# Substitutions in an antibody Fv against a stress-response A/B barrel protein

The target is a stress-response A/B barrel domain-containing protein from leotiomyceta.

Target sequence: MTLVHIVLFKFRSDVTQEHKQKFVSELKTLKSLPSVKNGRLIVGGPSVTDPIERSKGFEISLLSYHENQDALAEYQASDEHHRVTSTYMFPFKEDLVRFDFEVDPEDEYMCAFPISKTA

Starting Fv, with each chain numbered sequentially: VH: QVQLQQSGPRLVRPSQTLSLTCAISGDSITTGTVYWSWIRQSPSRGLEWLGRTFYDEEWWNDYAVSVKSRITVNPDTSRNQFTLQLNSVTPEDTALYYCARLSPVYGGPAVLVFDYWGQGTLVTVSS VL: QSALTQPASVSGSPGQSITISCTGTSSDGERYDFLNWYQQHPDKAPKVLLYEVKPYDSGVSSRFSGSKSGNTASLTISGLQAEDQADYHCSSISTKEPLVFGGGTKLTVL

Structure prediction before any mutation:
């Protein structure tokens, strides 16, 4: 089965782009955790929403795939996850939005992304 | 100015619980960007981070692997203080214990520093 | 023993430069992000000296500098002075621990 994990990050206004770029690079290292289904963890940003105000100041997003709630819990409890969040996120954040959902069985096939060549 | 004032007994017998308190002035224990931490120091092991508590919508804890089964760090918001409890102590737990605040440094790389420390409490574990 | 290895002691004469190393003793690809250096005079709590490789504030002499590469961080003290006699501690985060200190280095000024 598949559980989709979504987090939106808003940082305090005095946080530099250098910090945010470091956070993004560190988040991307989490894709190698065994609790991440098929290494599927995507970090996006900045928002390209138009008008940008609709993003409500959230500027970085994470989308990851896990087998189920137990795998998500293992991911969140991992030492690497702790290191990334406690070092680069918690002391610098203004707000977070978390949204996790179980994929409906009829949609499961859409979570099996083929390996594709980037153009 | 932030100050951390420690209190607690200096002699603890083996198998008992070591209990220390750190009172905070000049800051709130619920400050949403800092960690309230316990660190100990001994000649054989140097500085050793033990654990921390912090507030993010609710209270959270992180503990060092070496003491995880025996440690509790509790906040007390009404008194603006936090405590260390270390269960089942042995003479190996004899050390100088510090509380400290871990906070971010802005305007550069994302880095956390222990910027304020308590005065230290030498705790001896012996019969 | 600490996962971060520092020399137990270092000595130097006034005016010399000395370097204190801090090396992660990783196994199986453990990675260290070095955070800080702390200076500790006798009977006092540590105080932050460097964050990453930079002086913490204007109270830290420009004689203190840092560098890092791979699993090793270094603190260099140039123009050594008697007041520099202290213990020096490095700190890091690793893939296994949210915070780790080195074993500490006692600097003696001869």
């Amino acid at each position: 089965m598949t559980l989709v994990h979504i987090v939106l990050f808003k940082f305090r206004s005095d946080v530099t782009q250098e910090h945010k770029q470091k956070f993004v690079s560190e988040l991307k290292t989490l894709k190698s955790l065994p609790s991440v289904k098929n290494g599927r963890l995507i970090v996006g940003g900045p928002s390209v929403t138009d008008p940008i105000e609709r993003s409500k100041g959230f500027e970085i997003s994470l989308l990851s795939y896990h087998e189920n709630q137990d795998a998500l819990a293992e991911y969140q409890a991992s030492d690497e996850h702790h290191r990334v969040t406690s070092t680069y996120m918690f002391p610098f954040k203004e707000d977070l939005v978390r949204f996790d959902f179980e994929v409906d069985p009829e949609d499961e096939y859409m979570c099996a992304f083929p390996i594709s060549k980037t153009a | 100015q932030v100050q951390l004032q420690q209190s607690g007994p200096r002699l603890v017998r083996p198998s008992q619980t070591l209990s220390l308190t750190c009172a905070i002035s000049g800051d709130s224990i619920t400050t949403g960007t800092v960690y309230w931490s316990w660190i100990r120091q001994s000649p054989s092991r140097g500085l050793e981070w033990l654990g921390r508590t912090f507030y993010d919508e609710e209270w959270w804890n992180d503990y060092a692997v070496s003491v995880k089964s025996r440690i509790t760090v509790n906040p007390d918001t009404s008194r603006n203080q936090f405590t260390l409890q270390l269960n089942s102590v042995t003479p190996e737990d004899t050390a100088l214990y510090y509380c400290a605040r871990l906070s971010p440094v802005y305007g550069g790389p994302a880095v956390l520093v222990f910027d304020y420390w308590g005065q230290g409490t030498l705790v001896t574990v012996s019969s | 023993q600490s996962a971060l290895t520092q020399p137990a002691s270092v000595s130097g004469s006034p005016g010399q430069s000395i370097t204190i190393s801090c090396t992660g003793t990783s196994s199986d690809g453990e990675r260290y992000d070095f955070l800080n250096w702390y200076q500790q005079h006798p009977d006092k709590a540590p105080k932050v000296l460097l964050y990453e490789v930079k002086p913490y504030d204007s109270g830290v002499s420009s004689r203190f500098s840092g560098s890092k590469s791979g699993n090793t961080a270094s603190l260099t003290i140039s123009g050594l002075q008697a007041e520099d006699q202290a213990d020096y501690h490095c700190s890091s985060i690793s893939t296994k621990e949210p915070l780790v200190f080195g074993g500490g280095t006692k600097l003696t000024v001869l």

All structures and binding outcomes described here are computational predictions, and none comes from an assay.

## 1. Heavy G108→T

The heavy G108→T variant's predicted grip on the target is about as tight as the starting design's. In CDR-H3, the glycine only grazes target T16 and E18, whereas the larger threonine rests against E18. Nearby, heavy Y106 loses its hydrogen bond and packing with target R12, and heavy T33 meets that arginine instead. These gains and losses may cancel. The starting design remains the running best.

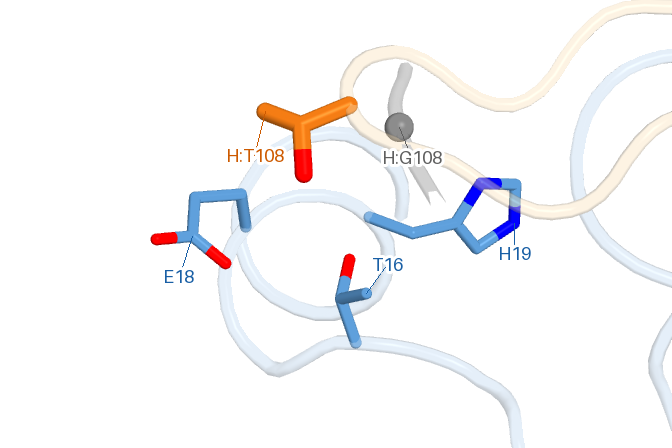
Heavy G108→T is shown with target T16, E18 and H19, with the old residue in gray, the new side chain in orange and the target residues in blue. In every panel, a dashed line is a polar contact in that particular model; the text goes by what most predictions agree on, which may be fewer bonds.

## 2. Light D33→G

For the light D33→G variant, computed binding is on par with that of the running best. The CDR-L1 aspartate forms a salt bridge with target R83 and a hydrogen bond with Y88, but also lies near the negative charge of target E26. Glycine makes no lasting contact, and light I93 parts from target R83. Relief from repulsion may offset the lost attractions. The substitution is not kept.

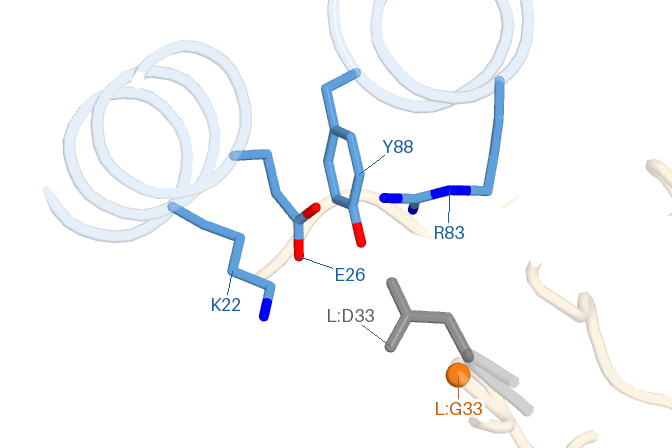
Light D33→G is shown with target K22, E26, R83 and Y88.

## 3. Light R31→N

When it comes to light R31→N, modelled binding stays about where it was. This CDR-L1 arginine faces a helical surface of mixed charge, pairing with target E26 while sitting near the positive K22 and R83. Asparagine gives up both attraction and repulsion, which may explain the even result. Packing also lapses between heavy Y106 and target F92, and between light I93 and target R83. The running best keeps its arginine.

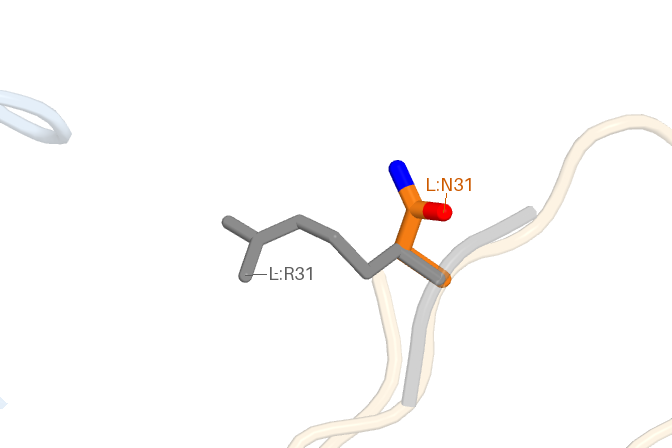
Light R31→N is shown with the previous binder laid onto the new pose.

## 4. Heavy P109→Q

The heavy P109→Q variant's grip is predicted to be neither clearly tighter nor looser than before. The CDR-H3 proline brushes target E18, and glutamine, though longer and able to form hydrogen bonds, only skims T16 and E18. Elsewhere, heavy Y106 loses its hydrogen bond to target R12, while light R31 moves clear of the like-charged target R83. The position appears peripheral, and proline stays.

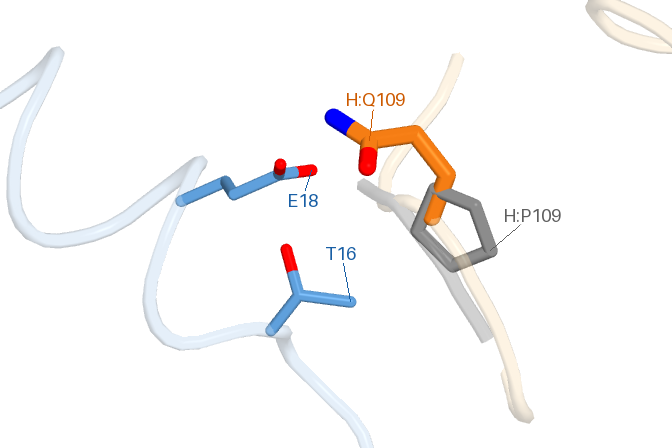
Heavy P109→Q is shown with target T16 and E18, the previous binder overlaid on the new pose.

## 5. Light S94→A

For the light S94→A variant, predicted binding is stronger than that of the running best. Serine and alanine at this CDR-L3 position both make only marginal contact with target R83, so direct contacts do not explain the gain. However, light F34 now lies against target Y88. Removing the serine hydroxyl may let the neighboring loops settle in a way that brings these aromatic rings together. This variant becomes the running best.

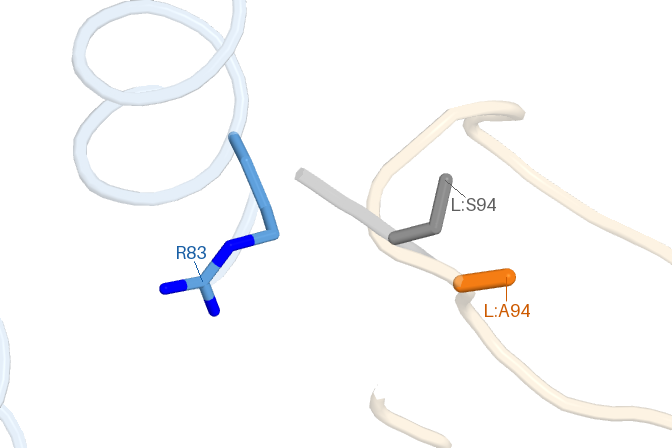
Light S94→A is shown with target R83.

## 6. Heavy T33→S

With heavy T33→S, computed binding gets better. This CDR-H1 residue sits against target P91 both before and after losing its methyl group. The other changes are losses: heavy Y35 no longer presses against target S86, heavy Y106 leaves target F92, and the backbone of heavy G108 loses a hydrogen bond to target T16. An unbranched side chain may fit more easily beside the proline, but the contacts do not account for the improvement. The substitution is carried forward with light S94→A.

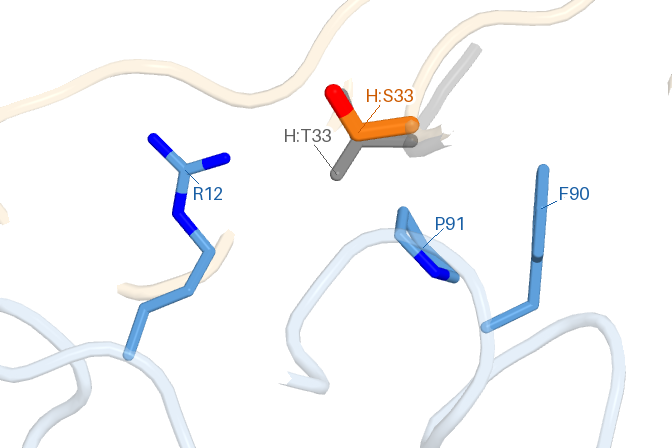
Heavy T33→S is shown with target R12, F90 and P91.

## 7. Heavy Y35→A

The heavy Y35→A variant's predicted grip is far looser than before. In the running best, this CDR-H1 tyrosine lays its ring against target F90 and P91 and hydrogen-bonds to the backbone of S86. With alanine, the Fv cannot be placed reliably on the target. A methyl group is probably much too small to cover this hydrophobic patch, where a target helix runs into a loop. The substitution is rejected.

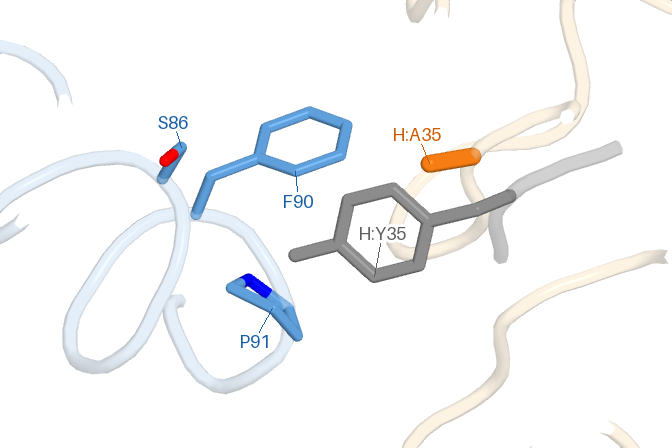
Heavy Y35→A is shown with target S86, F90 and P91.

## 8. Heavy G108→Y

For the heavy G108→Y variant, modelled binding is weaker than that of the running best. Glycine now lies at the fringe of target D14 and T16, while the bulky tyrosine makes only glancing contact with F92. Heavy E57 loses a salt bridge to target R98, and heavy Y106 gains a hydrogen bond to the backbone of target P91. Light D33 pairs with target R83 but also approaches the like-charged E26. The ring seems to disturb the wider interface without finding a useful seat, so glycine is retained.

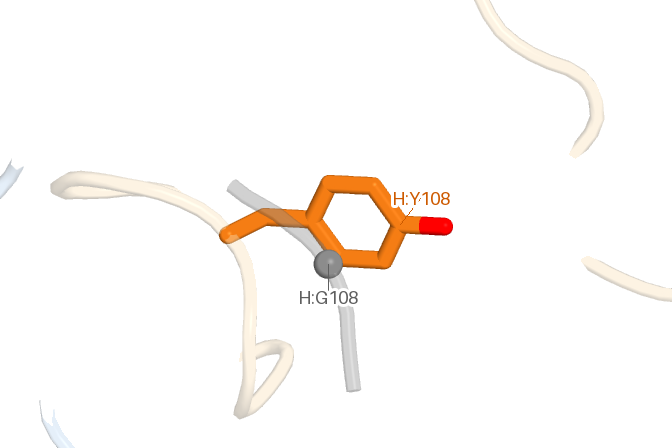
Heavy G108→Y is shown with the previous binder laid onto the new pose.

## 9. Heavy Y35→I

When it comes to heavy Y35→I, predicted binding gets worse. Isoleucine preserves the tyrosine's contact with target F90, but loses both the packing with P91 and the hydrogen bond to the S86 backbone. Hydrophobicity alone appears insufficient, perhaps because a short, branched side chain cannot span the patch as a flat ring does. The running best is unchanged.

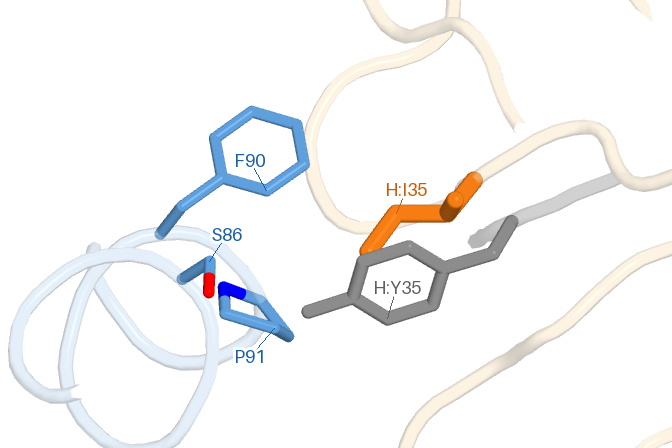
Heavy Y35→I is shown with target S86, F90 and P91.

## 10. Heavy Y35→K

The heavy Y35→K variant's grip is expected to be far looser than before. Whereas tyrosine sits against target F90 and P91, the lysine variant yields no dependable binding geometry. Lysine is long, but it is also flexible and charged, and burying its amino group against these nonpolar residues would probably be costly. The substitution is set aside.

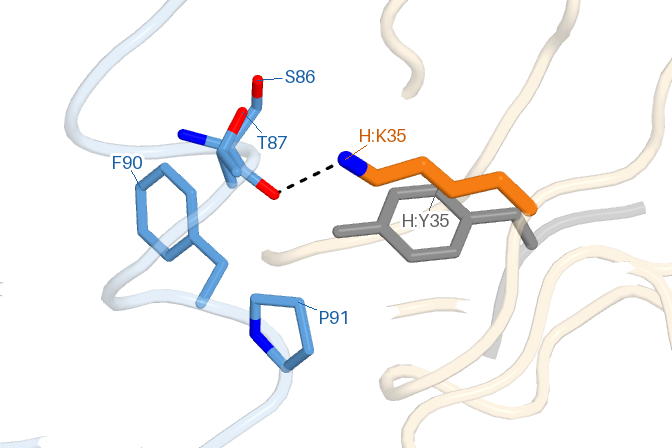
Heavy Y35→K is shown with target S86, T87, F90 and P91.

## 11. Light D33→N

For the light D33→N variant, computed binding is far weaker than that of the running best. At this stage the aspartate forms a salt bridge with target K22 and a hydrogen bond with Y88. Neutral asparagine keeps the hydrogen bond but loses the salt bridge, and the Fv shifts on the target.

Lost charge is an incomplete explanation, since glycine also removes it and is tolerated in the starting design. The charge may matter more in the current background, or the amide itself may favor a poorer placement. Aspartate stays.

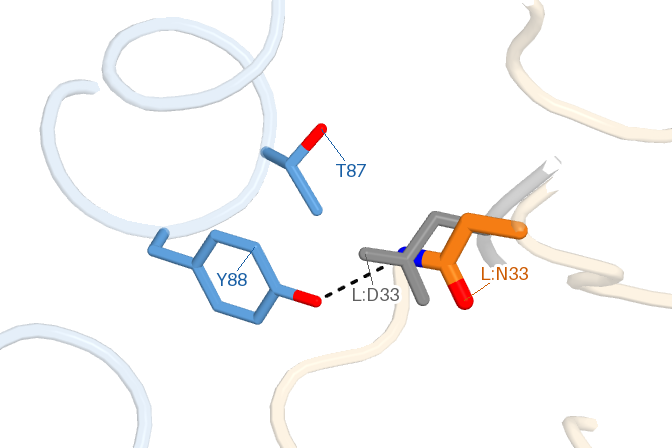
Light D33→N is shown with target T87 and Y88, the previous binder overlaid on the new pose.

## 12. Heavy G108→S

With heavy G108→S, modelled binding gets worse. In place of glycine's faint contacts with target D14 and T16, serine hydrogen-bonds to E18. Heavy Y35 also gains packing with target S86, and heavy Y106 with target V15 and F92, so the contacts do not explain the decline. Glycine's backbone freedom may suit the loop in this background, although threonine is tolerated in the starting design. The running best keeps glycine.

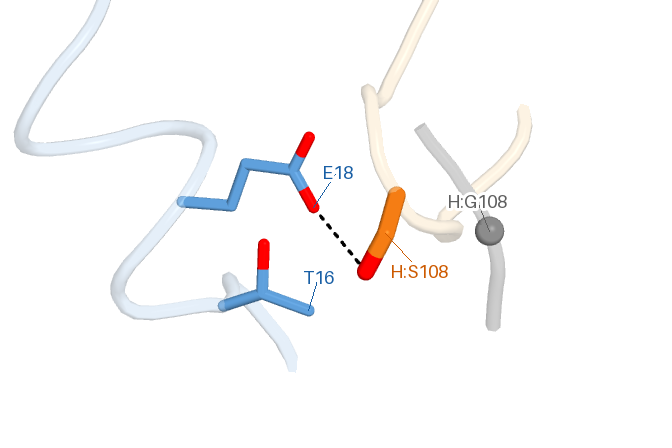
Heavy G108→S is shown with target T16 and E18, the previous binder overlaid on the new pose.

## 13. Heavy V34→L

The heavy V34→L variant's predicted grip is looser than before. Both side chains scarcely reach target F90, and the neighboring heavy S33 gains a hydrogen bond to the backbone of target P91. Neither observation explains the loss. The larger leucine might alter how CDR-H1 sits against the rest of its own domain. Valine is retained.

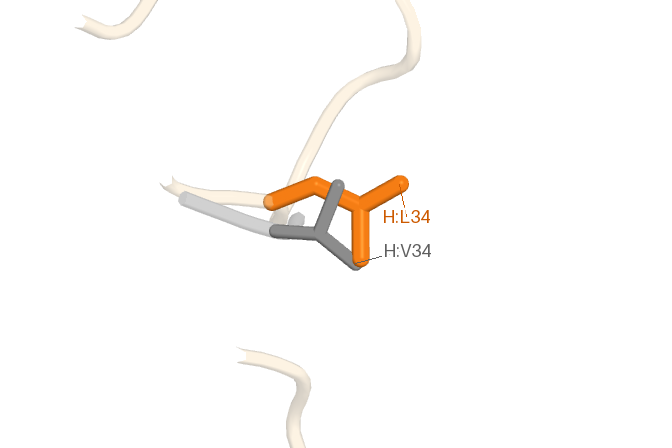
Heavy V34→L is shown in close-up.

## 14. Heavy Y35→F

For the heavy Y35→F variant, predicted binding is stronger than that of the running best. Phenylalanine keeps the ring against target F90 and P91 while giving up the hydrogen bond to the S86 backbone. Taken with alanine, isoleucine and lysine, this suggests that the aromatic ring is what the site needs. A hydroxyl must shed water to enter an interface, and here its hydrogen bond may not repay that cost. The substitution is kept.

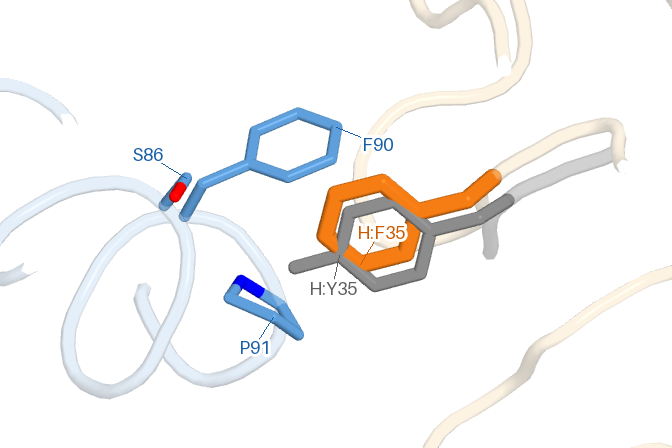
Heavy Y35→F is shown with target S86, F90 and P91.

## The final design and what the target wants

The best design overall combines light S94→A, heavy T33→S and heavy Y35→F. Its predicted binding is far better than the starting design's, and its interface is modelled with confidence.

Final sequence: VH: QVQLQQSGPRLVRPSQTLSLTCAISGDSITTGSVFWSWIRQSPSRGLEWLGRTFYDEEWWNDYAVSVKSRITVNPDTSRNQFTLQLNSVTPEDTALYYCARLSPVYGGPAVLVFDYWGQGTLVTVSS VL: QSALTQPASVSGSPGQSITISCTGTSSDGERYDFLNWYQQHPDKAPKVLLYEVKPYDSGVSSRFSGSKSGNTASLTISGLQAEDQADYHCSSIATKEPLVFGGGTKLTVL

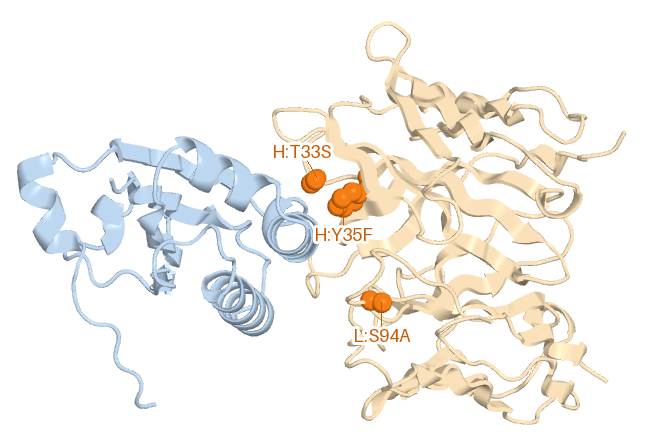
The final complex is shown with the target in pale blue, the binder in pale orange and the side chains that differ from the start as orange spheres.

Above all, the predictions favor nonpolar cover for target F90, P91 and F92. Heavy position 35 calls for an aromatic ring, with phenylalanine the best residue tested. Around it, heavy F54 meets target F90, and heavy P104, A110 and L112 together cover target P91 and F92. Small side chains are favored at heavy 33, where serine rests against target P91, and at light 94, where alanine may help light F34 reach target Y88.

Polar contacts surround this patch in the final model. Heavy D56 and E57 form salt bridges with target K93 and R98, respectively. Hydrogen bonds join heavy D62 to target H82, the heavy G107 backbone to target D14, and light D33 to target Y88. Of these binder positions, only light 33 is varied here, and aspartate is the safest choice.

The predictions argue against small, branched or positively charged replacements for the ring at heavy 35, and against leucine at heavy 34, asparagine at light 33, and serine or tyrosine at heavy 108. Added hydrogen bonds do not reliably improve predicted binding, so they are no reason to sacrifice aromatic contact with target F90 and P91.